Side-chain substitutions in a minibinder against a nucleotidyltransferase substrate binding protein

The target was a nucleotidyltransferase substrate binding protein.

Target sequence: MVYLIDNIDISNLLKARSKFEDFRLNLDTEQNKAGAIQAFEYCYELAWKTMKRLLEVQGKNAYTPREVFRESAAAGLISDPAVWFDCIKIRNLTVHTYDVKNVEQVIATFDDFSSMLHDFFRNLERLK

Starting binder sequence: MKRKLDVEITGMRYNPYFDVLEVRLKFKIDGDEDPDYNYVSMASDASFDEIKKEVNKEINNLKKAAER

The two are predicted to dock like this:
Amino acid sequence: MVYLIDNIDISNLLKARSKFEDFRLNLDTEQNKAGAIQAFEYCYELAWKTMKRLLEVQGKNAYTPREVFRESAAAGLISDPAVWFDCIKIRNLTVHTYDVKNVEQVIATFDDFSSMLHDFFRNLERLK
Amino acid sequence: MKRKLDVEITGMRYNPYFDVLEVRLKFKIDGDEDPDYNYVSMASDASFDEIKKEVNKEINNLKKAAER
Repeated sequence: MVYLIDNIDISNLLKARSKFEDFRLNLDTEQNKAGAIQAFEYCYELAWKTMKRLLEVQGKNAYTPREVFRESAAAGLISDPAVWFDCIKIRNLTVHTYDVKNVEQVIATFDDFSSMLHDFFRNLERLK
Repeated sequence: MKRKLDVEITGMRYNPYFDVLEVRLKFKIDGDEDPDYNYVSMASDASFDEIKKEVNKEINNLKKAAER
């Protein structure tokens, strides 16, 4: 099913969020941890690029994740840009997931990331 | 004085859970590495020309940010 916000198709973001939440329910194997981290990575990319396109619809240009999170907060798309700034650092850690300490550090942020996505989706419903 | 932006492709990875190709980019601004990585995802069957096009779009975004 295609889901549009301001003529922007967010169907892949919804699928990625659903997959992230499914993997997050059962982090008992290295495969499930790897799956959750890869879903987190794709959710992150799709989320900030969706914000970027929504800002462009409003006539606002933002080009990097940091700019996008700052402008998205100002536009009411997210409540707190600081948690999204922290997410940039966590995304960088996913480059080094062969180190078990990095894996656990990334996973430790998943509850916060889930809440951040929920906040974003709640704010998207207001744009209808 | 214009800042110099250099970009390197530092990896490509297939994400099997979403059937996408992920390209990882690293940037240097005036010779100093940006601590953050940048990523672009695309269809897993992307041709090399399509990969170049998508990567160049992301490079252009970062050039605009560096100019501000």

All structures and outcomes described here were predicted by a model, and none was measured in an experiment.

The first mutant, S41D, changed a serine in the binder's third strand that made hydrogen bonds, including a backbone one, with target Glu45. Predicted affinity fell sharply, and the starting design remained the incumbent, the best design so far. The mutant could not be placed reliably on the target. A likely cause was repulsion between the new aspartate and Glu45, both negatively charged.

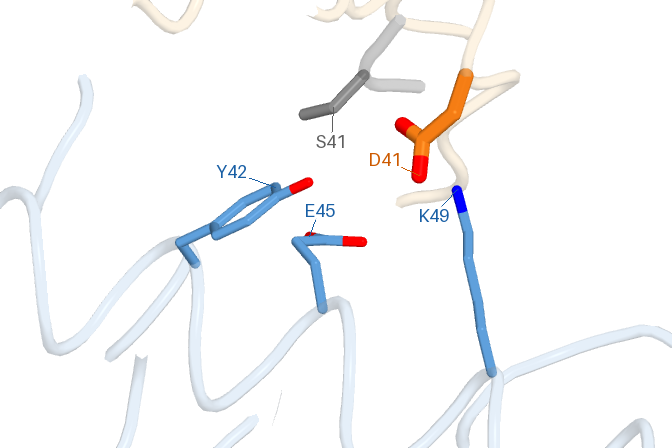
S41D, with the old side chain in gray, the new one in orange, and target Tyr42, Glu45 and Lys49 in blue. Each close-up shows one of several predicted models, with close polar atoms joined by dashes; the text counts only contacts that most of the models share.

D36N+Y37N altered the same strand. Binder Asp36 had formed a salt bridge with target Arg66, touched Ile88 and hydrogen-bonded to Asn92, while binder Tyr37 lay against target Asn92 and Val95. The pair lowered predicted affinity. Asn36 only grazed the target, whereas Asn37 kept a backbone hydrogen bond to Asn92 and touched Arg91 in place of Val95. Losing the charge pair, the aromatic packing or both may have been responsible.

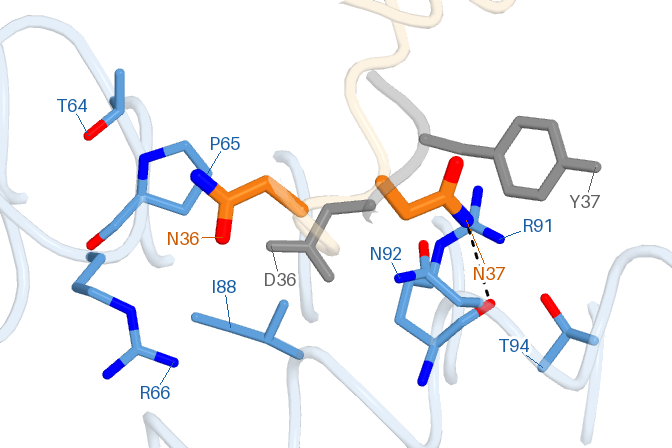
D36N+Y37N beside target Arg66, Ile88, Arg91 and Asn92.

In a binder loop, Phe18 sat among target Ala16, Lys19, Ala39 and Tyr42. With F18S, predicted affinity dropped steeply. No dependable bound structure emerged, probably because a small polar serine could not fill the largely nonpolar space that had held the ring.

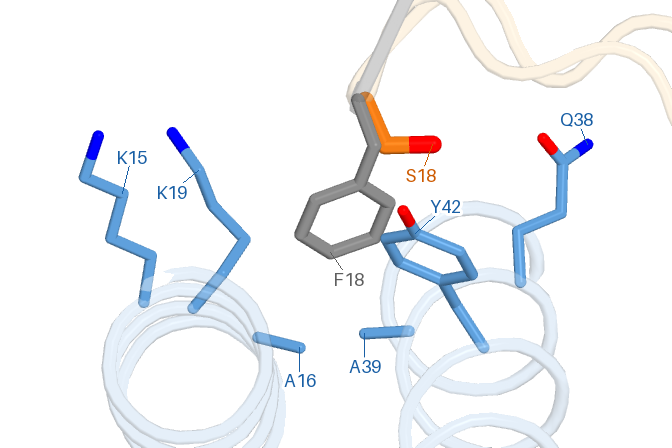
F18S laid onto the starting pose, with target Ala16, Lys19, Ala39 and Tyr42.

R68I replaced the binder's terminal arginine, which rested on target Tyr63 and paired with Glu67. Predicted affinity fell. The binding geometry became uncertain, but isoleucine has no charge to offer Glu67, which could account for the decline.

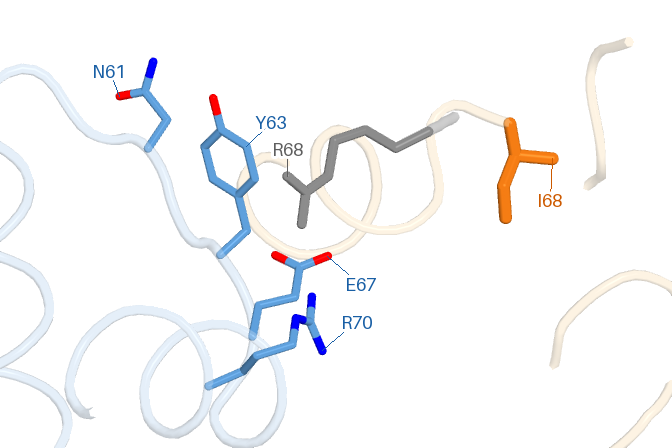
R68I laid onto the starting pose, near target Asn61, Tyr63 and Glu67.

Ala65, in the binder's helix, also touched target Tyr63, and A65K put a lysine there. This mutant came out below the incumbent in predicted affinity. The model gave no trustworthy pose from which to read a cause, though a long, charged side chain may have been awkward at a packing position.

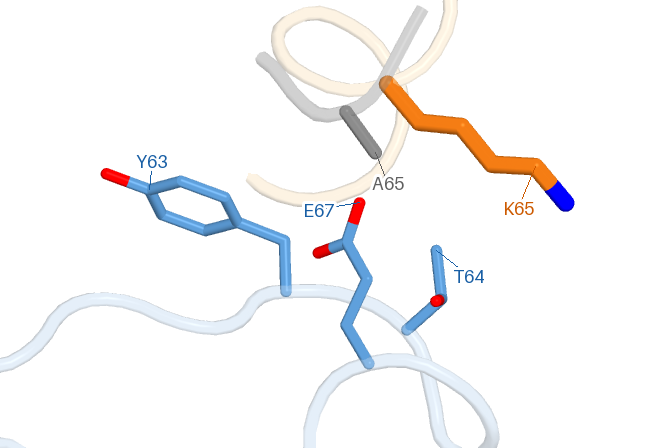
A65K with target Tyr63, Thr64 and Glu67.

E22W changed a residue in the binder's second strand that formed a salt bridge with target Arg91 but lay close to the acidic Glu41 and Glu45. Predicted affinity held about level, and the substitution was not kept. Trp22 settled against target Tyr42 and Glu45, while binder Ser41 lost its hydrogen bonds to Glu45. New packing and reduced repulsion may have offset the lost polar contacts.

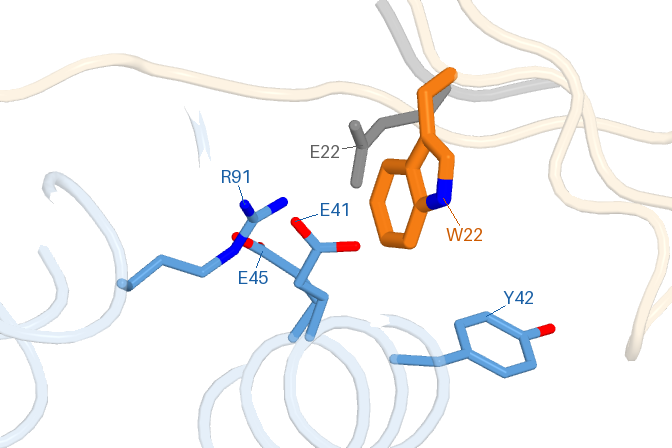
E22W among target Glu41, Tyr42, Glu45 and Arg91.

F18Y added a hydroxyl to the binder ring lodged between target Ala16, Lys19, Ala39 and Tyr42. The result was a fall in predicted affinity. The complex could not be modelled with confidence, but a hydroxyl needs room and a hydrogen-bond partner, and this site may have lacked either.

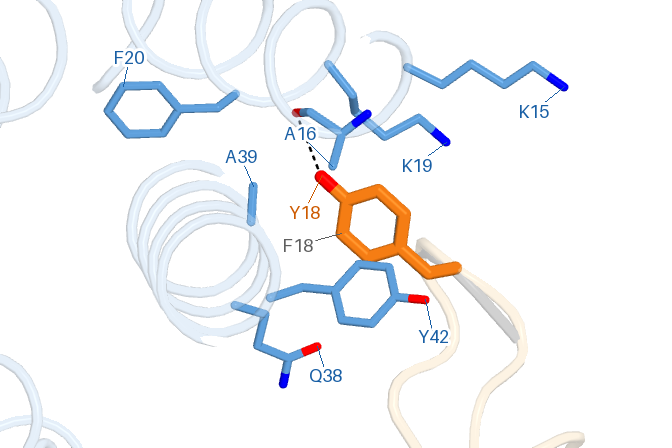
F18Y surrounded by target Ala16, Lys19, Phe20, Ala39 and Tyr42.

P16E replaced a binder loop proline that only brushed target Gln38. Predicted affinity was essentially unchanged, so the starting design stayed in place. The glutamate made equally little contact, suggesting that this position lay at the margin of the interface.

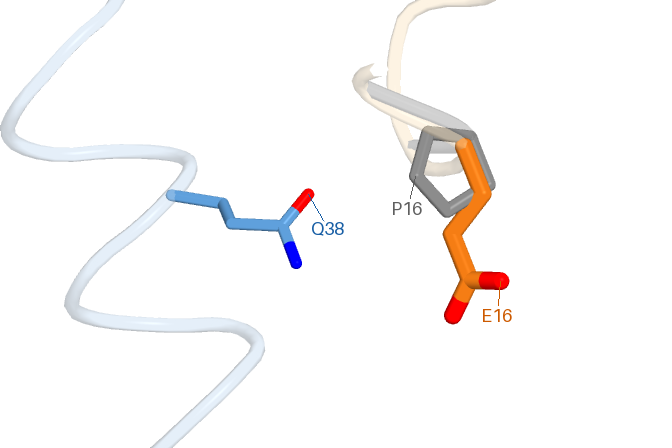
P16E next to target Gln38.

N38I+V40A changed two lightly engaged residues in the binder's third strand: Asn38, just reaching target Pro65, and Val40, skimming target Glu45 and Lys49. Predicted affinity rose sharply, and this mutant became the incumbent. Ile38 packed against target Trp48 and Pro65, while Ala40 hardly met Lys49. Between them, binder Tyr39 gained packing and a backbone hydrogen bond with target Glu45, although binder Asn15 lost its hold on target Gln38. Covering a nonpolar patch with isoleucine was a plausible benefit, but the smaller alanine might also have let the strand settle, and neither substitution was tried alone.

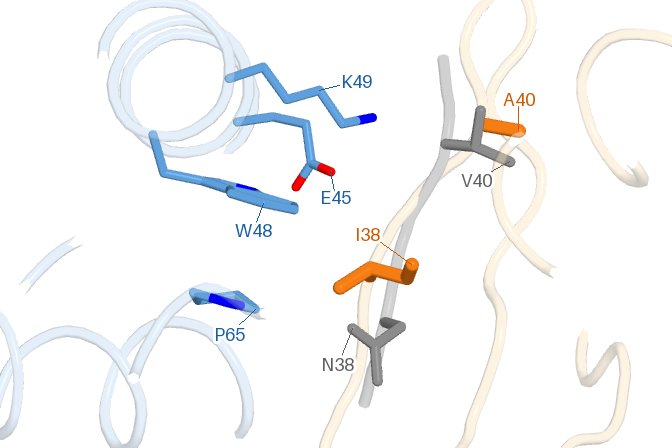
N38I+V40A facing target Glu45, Trp48, Lys49 and Pro65.

On this new background, F18Y+F27L altered both the binder ring beside target Ala16 and Ala39 and a second-strand phenylalanine that leaned on target Thr64. A large fall in predicted affinity followed. No reliable pose was obtained. The result agreed with the earlier cost of F18Y, though the share due to F27L could not be separated.

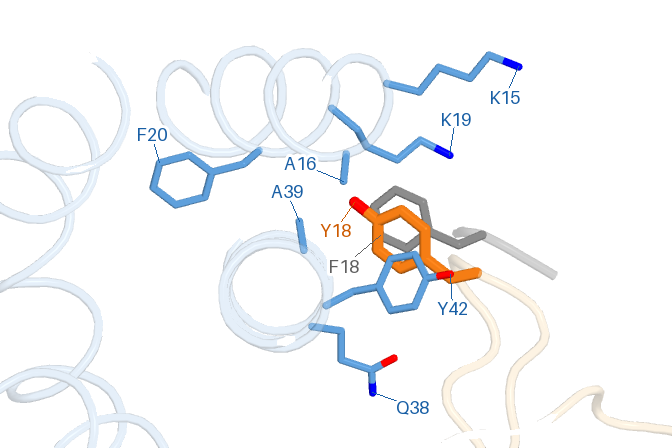
The F18Y substitution of the pair, with target Ala16, Lys19, Ala39 and Tyr42.

A65Y placed an aromatic ring where the binder's alanine touched target Tyr63. Predicted affinity neither rose nor fell appreciably, and the incumbent stood. Tyr65 reached target Tyr63, Thr64 and Glu67, but contacts shifted elsewhere: binder Asn15 regained target Gln38, for example, while binder Ile38 lost target Trp48. The position evidently had room for bulk, so lysine's earlier cost may have come from its charge or flexibility.

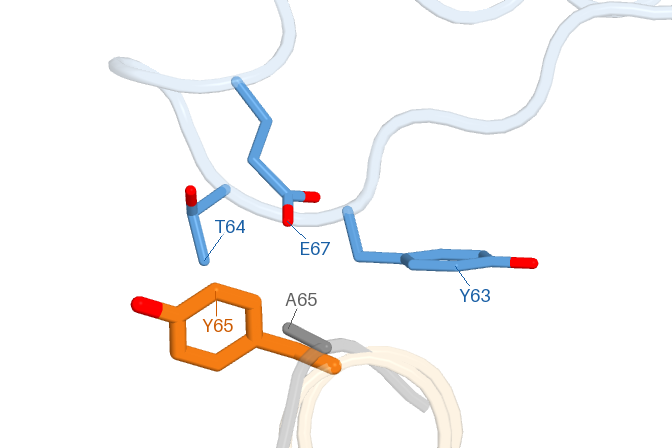
A65Y alongside target Tyr63, Thr64 and Glu67.

F27I+R68L put aliphatic side chains at two binder positions. Phe27 had touched target Thr64, and Arg68 had engaged target Tyr63, Glu67 and the backbone of the target's Asn61. Predicted affinity fell a long way. Ile27 made no lasting contact, and Leu68 kept only the packing on Tyr63. As with R68I, losing arginine's polar contacts probably mattered, though both substitutions could have contributed.

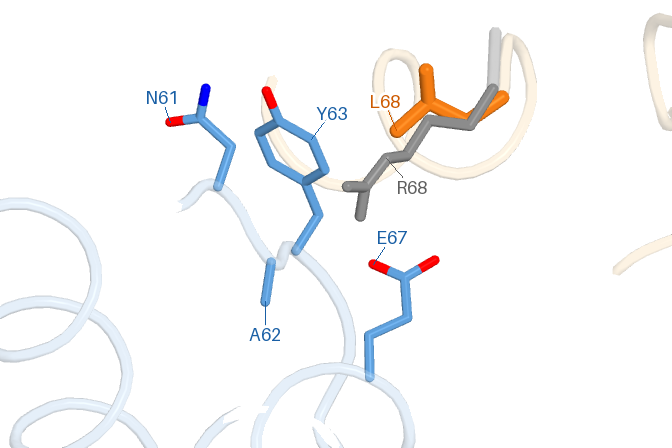
The R68L substitution of the pair, with target Asn61, Ala62, Tyr63 and Glu67.

Y39E replaced a binder tyrosine that lay against target Glu45 and Arg91, hydrogen-bonded to Arg91, and made backbone hydrogen bonds with Glu45 and Lys49. Predicted affinity rose, and the substitution joined N38I+V40A in the incumbent. Glu39 preserved the backbone bonds and formed a salt bridge with Arg91, while binder Arg24 gained one with target Glu41 and binder Pro35 gained a backbone hydrogen bond to target Asn92. Together these changes apparently outweighed placing a negative charge near target Glu41 and Glu45.

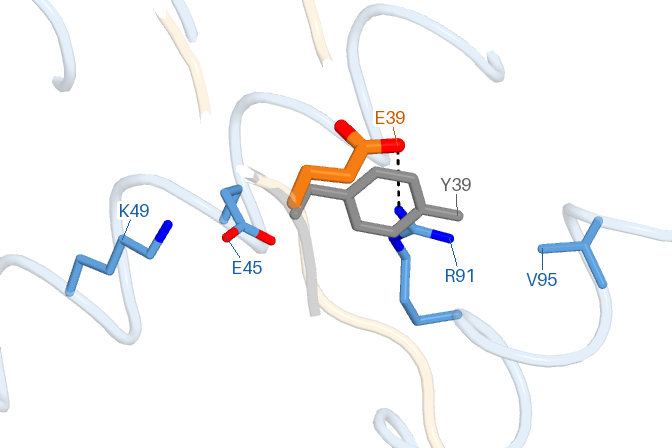
Y39E with target Glu45, Lys49, Arg91 and Val95.

The binder's own Asn61, in its helix, rested against target Tyr63. Substituting it in N61R brought predicted affinity down. Arg61 still touched Tyr63 but also pressed against target Lys52, so repulsion between positive charges was the likely penalty.

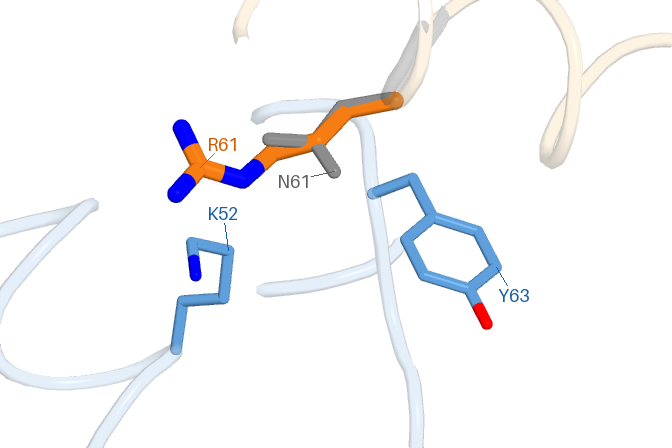
N61R near target Lys52 and Tyr63.

N61D gave that same helix residue, next to target Tyr63, a negative charge. Predicted affinity stayed about the same, and asparagine was retained. Asp61 kept the packing and added a salt bridge with target Lys52. Such pairs often yield little at a protein surface, where both charges must give up some contact with water.

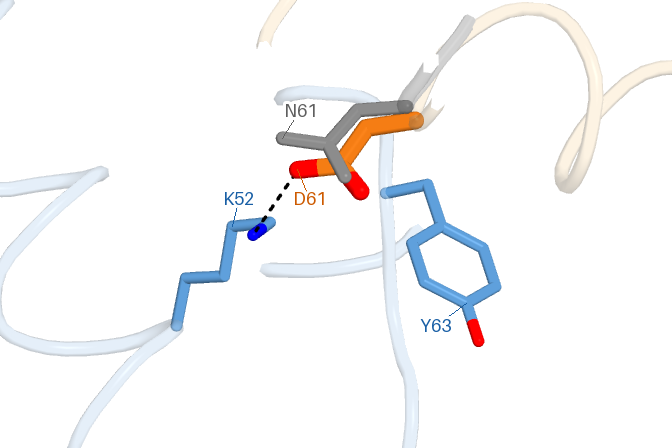
N61D near target Lys52 and Tyr63.

I38T+E39A replaced the binder isoleucine on target Trp48 and Pro65, along with the glutamate paired with target Arg91. There was no clear change in predicted affinity, and the incumbent was kept. Thr38 hydrogen-bonded to target Glu45, and Ala39 retained a backbone bond with target Lys49. The new bond and the removal of a charge near the target's glutamates may have balanced the losses. Neither Ile38 nor Glu39 therefore appeared indispensable when they were exchanged together.

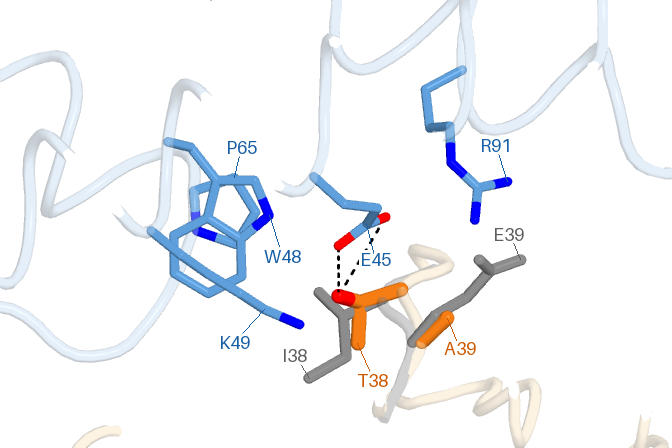
I38T+E39A opposite target Glu45, Trp48, Lys49, Pro65 and Arg91.

S41L changed the binder's third-strand serine, which by now made only a glancing contact with target Tyr42. Predicted affinity rose, making this mutant the incumbent. Leu41 packed against target Tyr42 and Glu45, and binder Glu39 gained packing on Glu45 and was no longer close to target Glu41. Leucine probably suited the tyrosine ring and the carbon stem of Glu45, without the repulsion suspected for aspartate at this position.

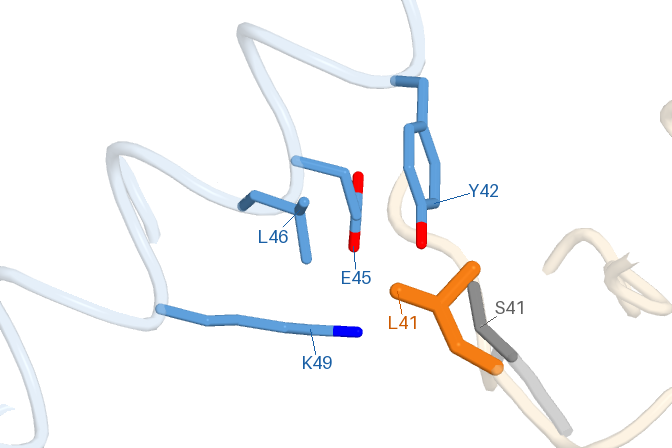
S41L with target Tyr42, Glu45, Leu46 and Lys49.

R13K+N61D combined a change at binder Arg13, a first-strand residue touching target Gln38 and paired with Glu41, with one at the helix asparagine on target Tyr63. Predicted affinity remained comparable, and neither was carried forward. Lys13 kept the salt bridge but lost the Gln38 contact, and Asp61 again paired with target Lys52. Either positive side chain seemed able to serve at position 13.

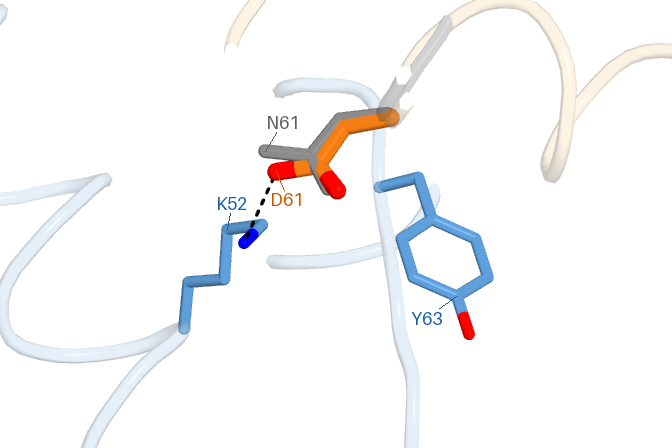
The N61D substitution of the pair, with target Lys52 and Tyr63.

N15S shortened a residue in the binder's first strand that scarcely reached target Gln38 and Tyr42. It left predicted affinity about where it was, and the incumbent stayed. Ser15 made only faint contact with Gln38, so there was probably little to gain or lose.

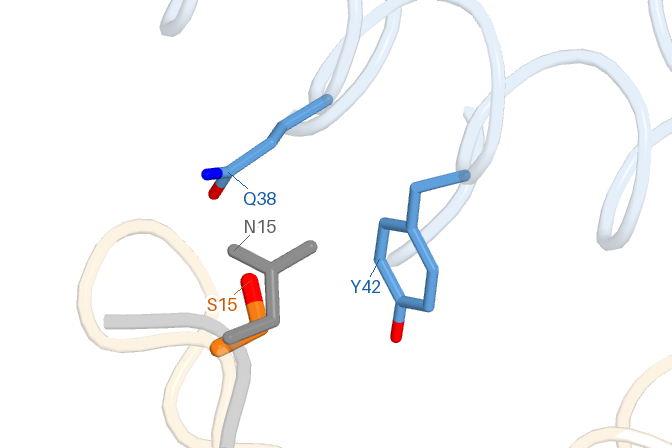
N15S beside target Gln38 and Tyr42.

The best design overall carried N38I+Y39E+V40A+S41L, all in the third strand. Its predicted affinity was far above that of the start, and its interface was modelled with confidence.

Final binder sequence: MKRKLDVEITGMRYNPYFDVLEVRLKFKIDGDEDPDYIEALMASDASFDEIKKEVNKEINNLKKAAER

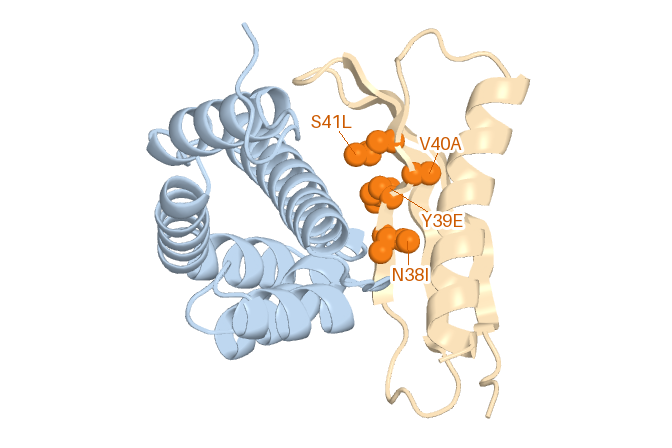
The final complex, with the target in pale blue, the binder in pale orange and the side chains of N38I+Y39E+V40A+S41L as orange spheres.

The predictions favored a binder whose third strand made backbone hydrogen bonds with target Glu45, Lys49 and Asn92 and matched its side chains to the surface alongside. In the best arrangement, binder Ile38 covered target Trp48 and Pro65, binder Glu39 paired with target Arg91, position 40 was small, and binder Leu41 gave nonpolar packing on target Tyr42 and Glu45. Threonine at 38 with alanine at 39 was a comparable alternative, while binder Asp36 and Tyr37 were better kept than both turned into asparagine.

Beyond that strand, the predictions favored phenylalanine at binder position 18, between target Ala16, Lys19, Ala39 and Tyr42, and arginine at 68, against target Tyr63 and Glu67. Binder positions 13, 15, 16 and 22 tolerated the substitutions tried, as did 61 with aspartate and 65 with tyrosine, so added contacts did not always raise predicted affinity. The choices to avoid in the binder were serine or tyrosine at 18, aspartate at 41, a positive side chain at 61 or 65, and an aliphatic replacement for Arg68.